# Designing a minibinder against DNA polymerase III subunit psi

A methionine, with its flexible, sulfur-containing side chain, lies at the heart of this site on DNA polymerase III subunit psi from a Chitinophagaceae bacterium. The starting binder has 77 residues and three helices. All binding outcomes here are predicted from computer models of the complex, and neither they nor the structures are measured.

Target sequence: MSLNQVKLPPELLAQLYHTVLVELPGSPSIKNQPTEQSTTDKIKSLGGHKKKICIVVAEQEAVFLKDEQLAYLTRILMACKLTLEDVALINIQEVVHPNYQHLQQQYPSTTCIVFGLTPQNLQLPVDFPFFQLQKIEGCTYLFAPALDLLEPQKADREKLWQSLRKQFNV

Starting binder: NNSKEEEEMEELFLAMLSGDPYKSEKAFLLYMRYMKKMFEERMKEAEGGSEEERRRIIAEYAWMFRQAIEEYRKYNQ

Co-folded model of the target and the binder:
Amino acid sequence: MSLNQVKLPPELLAQLYHTVLVELPGSPSIKNQPTEQSTTDKIKSLGGHKKKICIVVAEQEAVFLKDEQLAYLTRILMACKLTLEDVALINIQEVVHPNYQHLQQQYPSTTCIVFGLTPQNLQLPVDFPFFQLQKIEGCTYLFAPALDLLEPQKADREKLWQSLRKQFNV
Amino acid sequence: NNSKEEEEMEELFLAMLSGDPYKSEKAFLLYMRYMKKMFEERMKEAEGGSEEERRRIIAEYAWMFRQAIEEYRKYNQ
Repeated sequence: MSLNQVKLPPELLAQLYHTVLVELPGSPSIKNQPTEQSTTDKIKSLGGHKKKICIVVAEQEAVFLKDEQLAYLTRILMACKLTLEDVALINIQEVVHPNYQHLQQQYPSTTCIVFGLTPQNLQLPVDFPFFQLQKIEGCTYLFAPALDLLEPQKADREKLWQSLRKQFNV
Repeated sequence: NNSKEEEEMEELFLAMLSGDPYKSEKAFLLYMRYMKKMFEERMKEAEGGSEEERRRIIAEYAWMFRQAIEEYRKYNQ
């Protein structure tokens, strides 16, 4: 079997070659904290937030996500025709005031997808079940189980996919 | 014709959500082709944008391709 069956663009081949020599995943932008967002007064995020989408996780052992969960999240995003450049990934464990208003103040978003928390955990004014889309103050929220609990549960993955299809028209 | 293609894409999307694209060469190659297509579309959208934005797209996709290749190898060794 040969990976040559897929012709990769030259820009990717150059970066893949660089990654192999250094042993770390690609350029540091995926795992590094932005310098301007490392102050204690600002919520740290990963990604570019270009499409005003906020992704929230609750991770105890990493600044954002461990590599396995980050890879899973990127697959979820790619199914929606999104990448990390489109979103702001936030770990609620790194947030001083973890409520929806503080998140919106710093990352104004029209969509917020939350893994491993409930609406009550973010102090939303309405409670609603996992996988249900709910629009609150101009932002559509979707809550789902933690990524490591979601990945092995086919029924939950299918519910998530149905909600994502509806939200992103895919 | 189009109905068959839609069914294959739905199967790919479900596999991407489940981690299944690493369980067969067919699924893995479809996933790689989808990532390539997405990369090419994102680079086209970034034409005329900053060099920094283009570098971040390249770095992100290089990381995703590396992760997919390494996971596929672990699953099929």

That methionine is target Met78, contacted by binder Tyr31, Tyr34, Met35, Met38 and Met64. Each mutant changes the binder and is compared with the running best, initially the starting design.

## 1. p.Glu53Leu + p.Ala59Asp + p.Glu60Val

Computed binding goes down sharply, and the changes are dropped. Binder Glu53 normally forms a salt bridge with target Lys50, while binder Glu60 hydrogen-bonds to target Thr83 and the Leu84 backbone. Leucine and valine side chains can do neither, which may explain the loss, but the mutant has no reliable pose to confirm it.

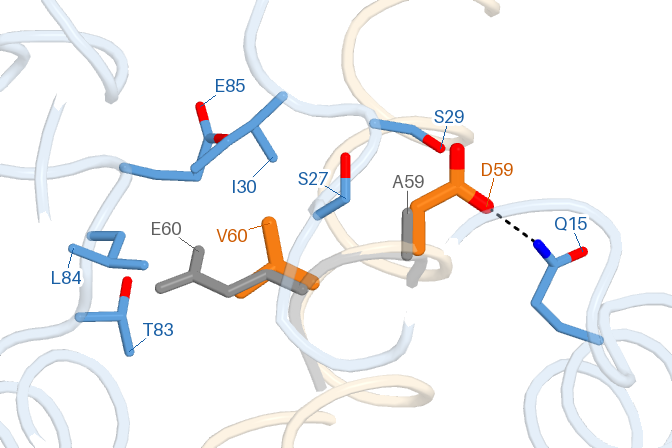
Binder p.Glu60Val and p.Ala59Asp near target Gln15, Thr83 and Leu84, with old side chains gray, new ones orange and target residues blue. Throughout, dashed lines are the polar contacts of just the one model drawn; some don't hold up in repeat predictions, and the text doesn't count them.

## 2. p.Tyr34Ala + p.Ala62Ser

The pair is predicted to be tolerated, without displacing the running best. Binder Tyr34 lies against target Met78 and hydrogen-bonds to its backbone, whereas alanine only grazes it. Binder Ser62 keeps the contacts with target Gln15 and Leu16. Even a well-connected tyrosine appears dispensable in this setting.

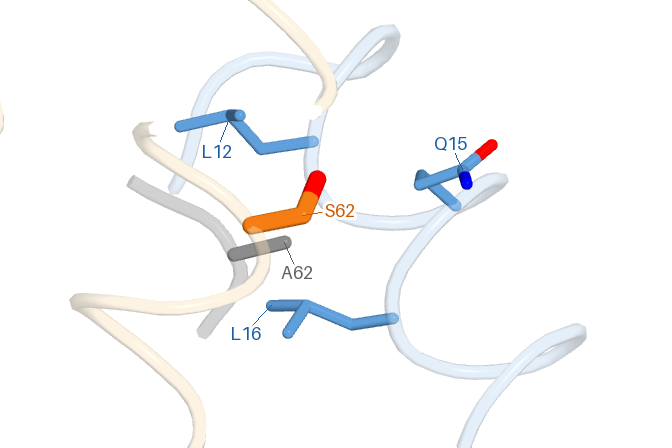
Binder p.Ala62Ser beside target Leu12, Gln15 and Leu16.

## 3. p.Glu10Lys + p.Phe39Asn + p.Arg66Phe

This mutant is a much poorer predicted binder and is discarded. Lysine reverses the charge of binder Glu10, which paired with target Arg165. Asparagine replaces the ring covering target Pro9 and Leu12, and phenylalanine replaces an arginine touching target Thr19. With no dependable pose, these possible causes cannot be separated.

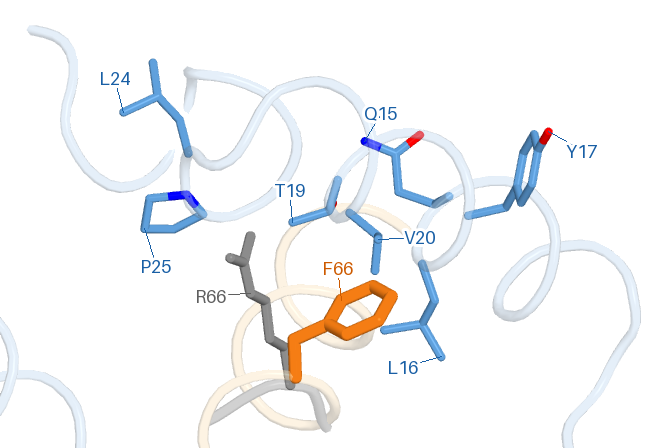
Binder p.Arg66Phe, overlaid on the earlier pose, near target Leu16, Tyr17 and Thr19.

## 4. p.Gly19Ser + p.Glu53Lys

The modelled interaction gets weaker, so neither change stays. The salt bridge from binder Glu53 to target Lys50 gives way to two neighboring positive charges, and repulsion is the likely cost. Binder residue 19 makes only glancing contact, with target Arg75 before and Glu151 after.

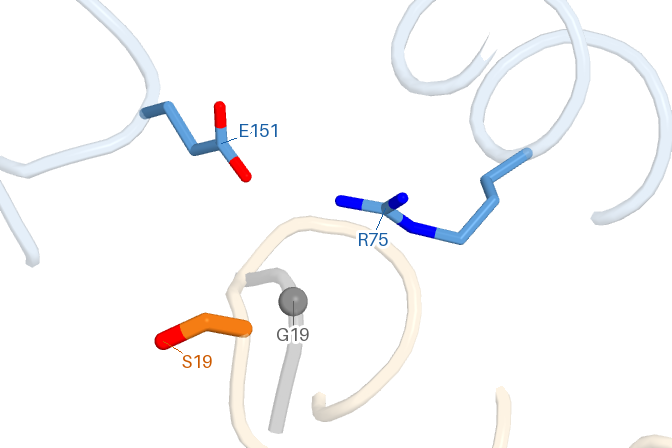
Binder p.Gly19Ser with target Arg75 and Glu151.

## 5. p.Ser18Gly + p.Glu51Leu

Computed binding holds about level, and the running best stands. Binder residue 18 trades contact with target Arg157 for a backbone hydrogen bond to target Arg75, perhaps an even exchange. Binder residue 51 has no lasting target contact in either form.

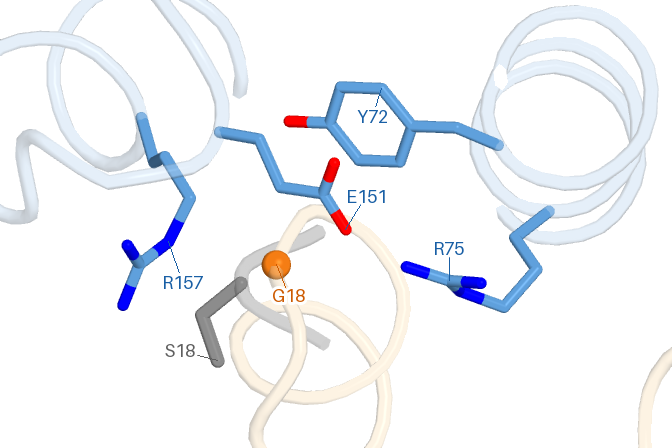
Binder p.Ser18Gly near target Arg75 and Arg157.

## 6. p.Phe13Gln + p.Tyr31Met + p.Lys36Ser

These changes are predicted to be tolerated, but are not adopted. Binder Gln13 keeps contact with target Trp161 and loses Ala79. Binder Met31 largely gives up the tyrosine's packing on target Arg75 and Met78, and binder Ser36 loses the hydrogen bond to the target Lys7 backbone. The contacts do not explain why this costs so little.

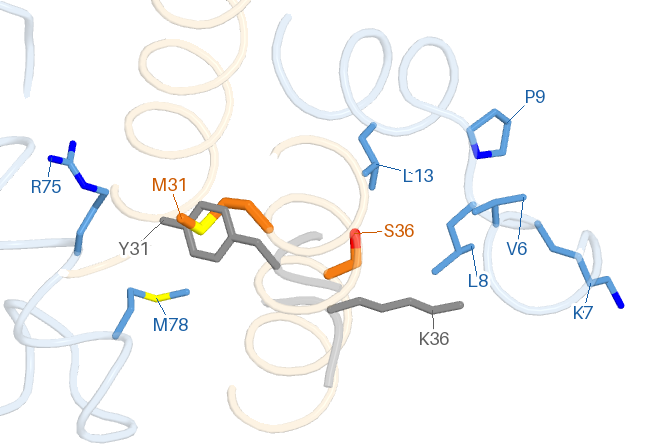
Binder p.Lys36Ser and p.Tyr31Met with target Lys7, Pro9, Arg75 and Met78.

## 7. p.Trp63Phe + p.Gln67Tyr

The modelled interaction gets much stronger, making this the running best. Binder Phe63 retains the tryptophan's contacts with target Ile30, Leu70 and Ala71 and adds Asp67. Binder Gln67 had no stable partner, but tyrosine lies against target Asp67, Glu68 and Ala71. One helical turn apart, the rings plausibly cover this surface together, though neither is tested alone.

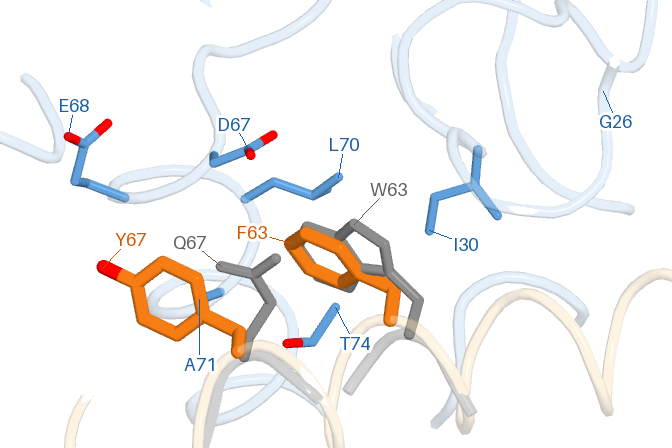
Binder p.Trp63Phe and p.Gln67Tyr with target Asp67, Glu68, Leu70 and Ala71.

## 8. p.Tyr61Phe + p.Ala62Glu

Computed binding goes up, and both changes carry forward. Without its hydroxyl, the ring at binder position 61 contacts target Thr83 instead of Leu12. Binder Glu62 reaches target Leu16 as well as Gln15, and binder Met38 regains contact with target Met78. The benefit may come from a closer overall fit.

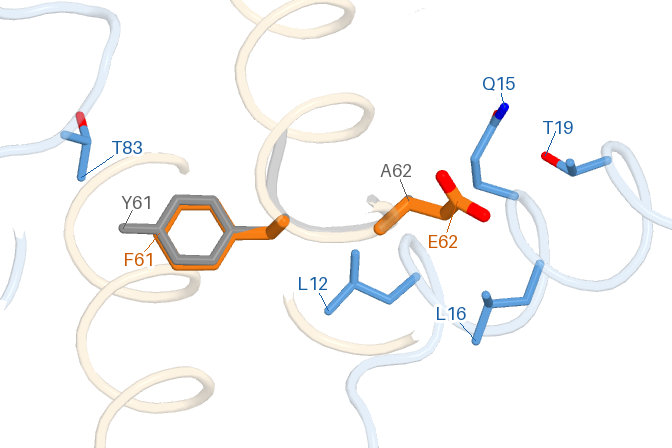
Binder p.Ala62Glu and p.Tyr61Phe with target Leu12, Gln15, Leu16 and Thr83.

## 9. p.Glu25Lys + p.Tyr34Trp + p.Phe63Asn

The combination is computed to be strongly unfavorable and is rejected. Binder Trp34 preserves the bond to the target Met78 backbone, while binder Lys25 loses contact with target Ser2. Small, polar Asn63 abandons the binder's ring contacts with target Lys31, Asp67, Leu70 and Ala71, making it the leading suspect.

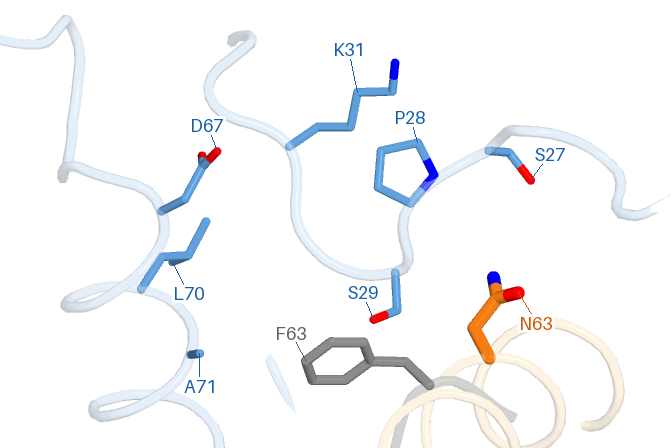
Binder p.Phe63Asn near target Pro28, Asp67, Leu70 and Ala71.

## 10. p.Phe13Gln + p.Arg42Ala + p.Asn76His

This mutant is a better predicted binder and becomes the running best. Binder Gln13 now hydrogen-bonds to the target Ala79 backbone, a bond not seen in mutant 6, and touches target Trp161. Binder Ala42 gives up a salt bridge to target Asp86 and a hydrogen bond to Thr83, but also removes a positive charge near target Lys51. The new bond and reduced repulsion may outweigh those losses. Binder residue 76 stays off the interface.

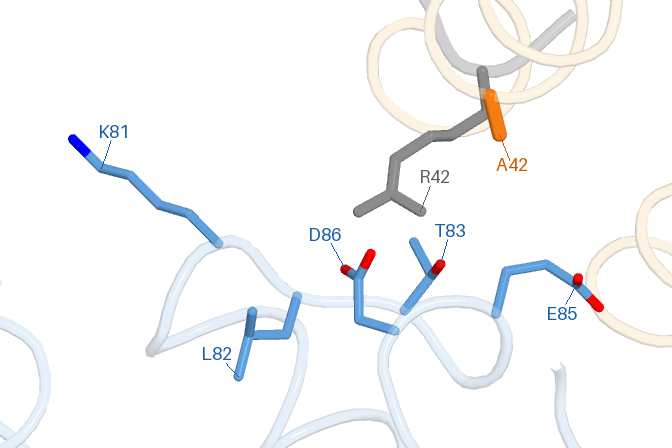
Binder p.Arg42Ala near target Lys81, Thr83 and Asp86.

## 11. p.Leu17Thr + p.Phe39Tyr + p.Tyr72Phe + p.Arg73Tyr

The set is predicted to be advantageous and is carried forward. Binder Tyr39 preserves packing on target Pro9, Glu11 and Leu12, and its hydroxyl adds a hydrogen bond to Glu11, a plausible source of the gain. Binder Thr17 loses target Ile76 and Ala79 but keeps Trp161 and a backbone bond to Arg157. Binder Phe72 loses a hydrogen bond to target Ser2, and neither it nor Tyr73 makes persistent contact.

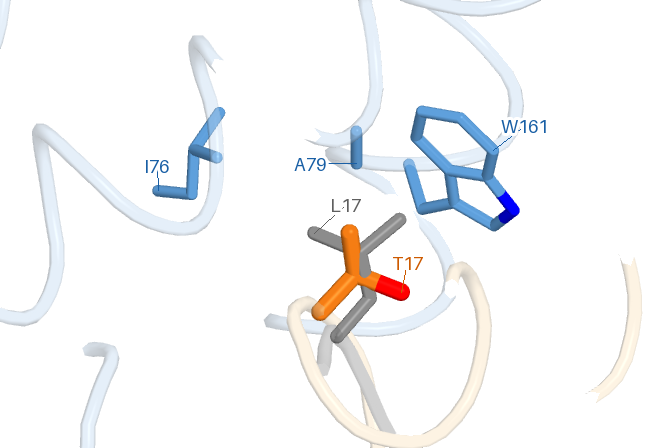
Binder p.Leu17Thr with target Ile76, Ala79 and Trp161.

## 12. p.Leu14Tyr + p.Gln77Phe

Computed binding is essentially unchanged, so the running best remains. Where leucine only brushed target Trp161, binder Tyr14 meets target Lys154 and hydrogen-bonds to Glu158. However, binder Thr17 loses its bond to target Arg157, possibly cancelling the gain. Binder residue 77 has no steady partner before or after.

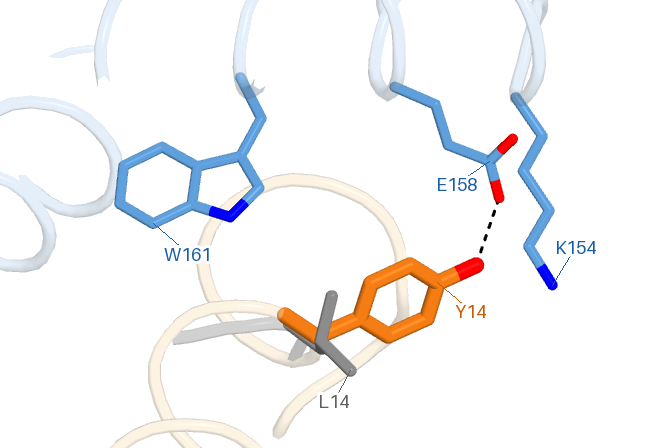
Binder p.Leu14Tyr with target Lys154, Glu158 and Trp161.

## 13. p.Tyr31Trp + p.Tyr34Ala

The modelled interaction gets far weaker, and the pair is set aside. Binder Trp31 touches target Met78 as well as Arg75, but Ala34 loses the bond to the Met78 backbone. Binder Gln13 and Met16 also lose hydrogen bonds to target Ala79 and Arg75. Since Ala34 is tolerated in mutant 2, the bulky tryptophan or the altered background probably contributes.

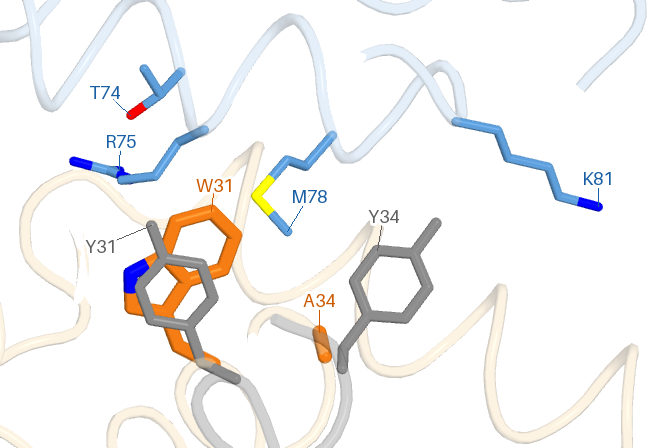
Binder p.Tyr31Trp and p.Tyr34Ala with target Arg75, Met78 and Lys81.

## 14. p.Gln13Leu + p.Gly19Arg + p.Glu25Gln + p.Arg66Leu

The changes are predicted to be severely damaging and are not kept. Binder Leu13 cannot make glutamine's hydrogen bond to target Ala79, and Arg19 may bring positive charge near target Arg157. Binder Arg66 had touched target Leu16, while Glu25 had no regular partner. No trustworthy pose emerges, so the cause remains uncertain.

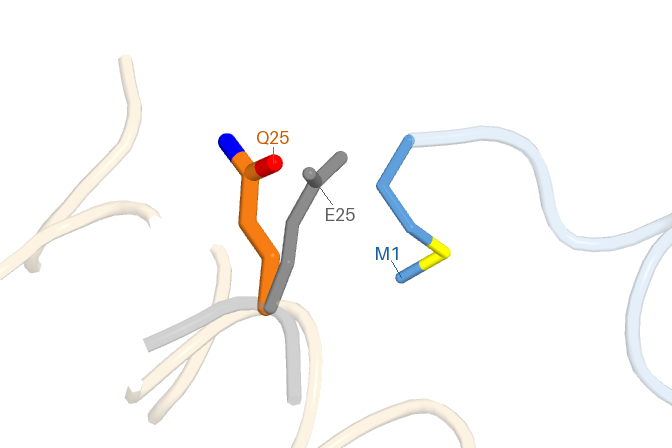
Binder p.Glu25Gln, overlaid on the earlier pose, with target Met1.

## 15. p.Gln13Arg + p.Thr17Leu + p.Arg66Asn + p.Ile69Ser

Computed binding goes down, leaving the running best in place. Binder Arg13 keeps target Trp161 but loses the hydrogen bond to Ala79, while Leu17 makes the same contacts as threonine. Binder Asn66 and Ser69 leave target Leu16 and merely skim Tyr17. The whole pose shifts, which makes individual effects hard to assign.

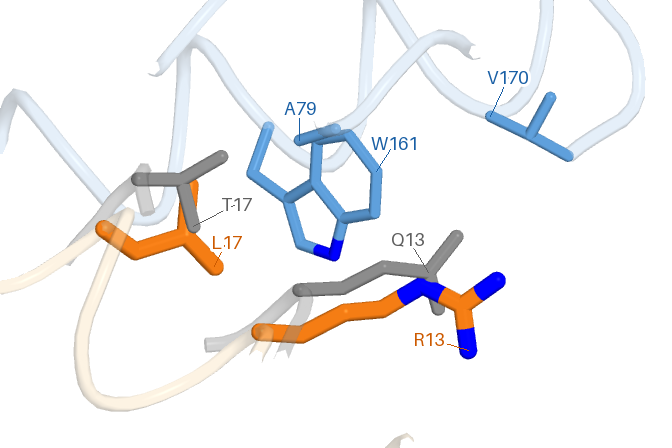
Binder p.Thr17Leu and p.Gln13Arg with target Ala79, Trp161 and Val170.

## 16. p.Glu45Arg + p.Arg66Lys

The pair is computed to be neutral and is not retained. Binder Arg45 gains a salt bridge to target Asp86 but sits near the like charge of Lys51. Binder Lys66 exchanges packing on target Leu16 for a salt bridge to Glu23, and binder Thr17 loses its bond to target Arg157. Gains and losses seem to balance.

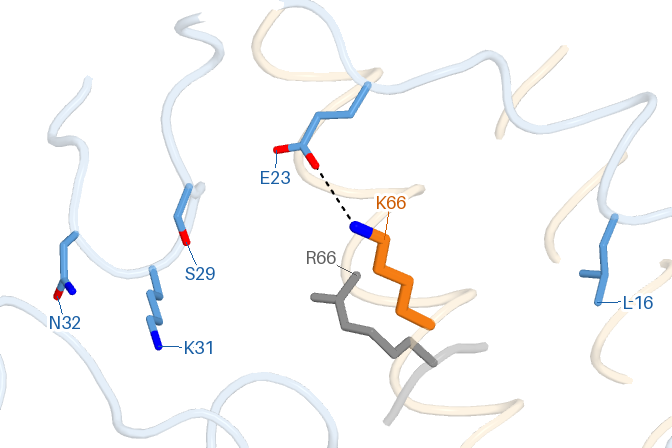
Binder p.Arg66Lys near target Leu16 and Glu23.

## What this target wants

The overall best is mutant 11, which also carries the changes of mutants 7, 8 and 10. It is a far better predicted binder than the start, with a confidently modelled interface.

Final binder: NNSKEEEEMEELQLAMTSGDPYKSEKAFLLYMRYMKKMYEEAMKEAEGGSEEERRRIIAEFEFMFRYAIEEFYKYHQ

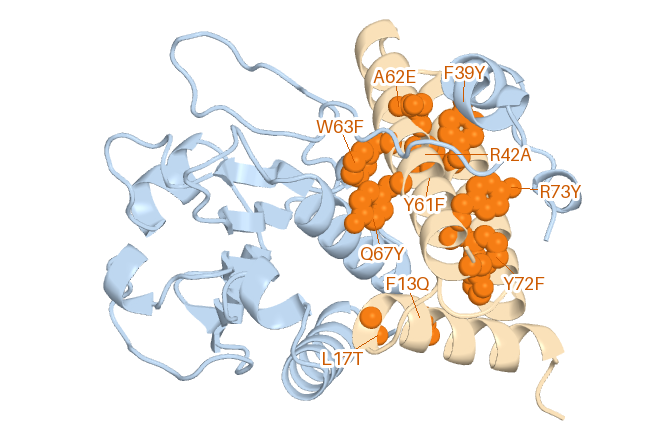
The final complex, with the target pale blue, the binder pale orange and side chains that differ from the start as orange spheres.

The predictions favor aromatic rings at binder positions 63 and 67, phenylalanine and tyrosine, over the target helix around Ala71. Binder Tyr34, Met35, Met38 and Met64 surround target Met78, while binder Tyr39 and Phe65 cover target Leu12.

They also favor well-placed polar groups: binder Gln13 toward the target Ala79 backbone, the Tyr39 hydroxyl toward target Glu11, Glu53 toward target Lys50, and Glu60 toward the target Leu84 backbone. Extra salt bridges near target Asp86 bring no evident predicted gain, perhaps because Lys51 is close.

The predictions argue against lysine at binder position 53, asparagine at 39 or 63, leucine or arginine at 13, and tryptophan at 31 combined with alanine at 34. Every mutant contains several changes, so these preferences are inferred from combinations.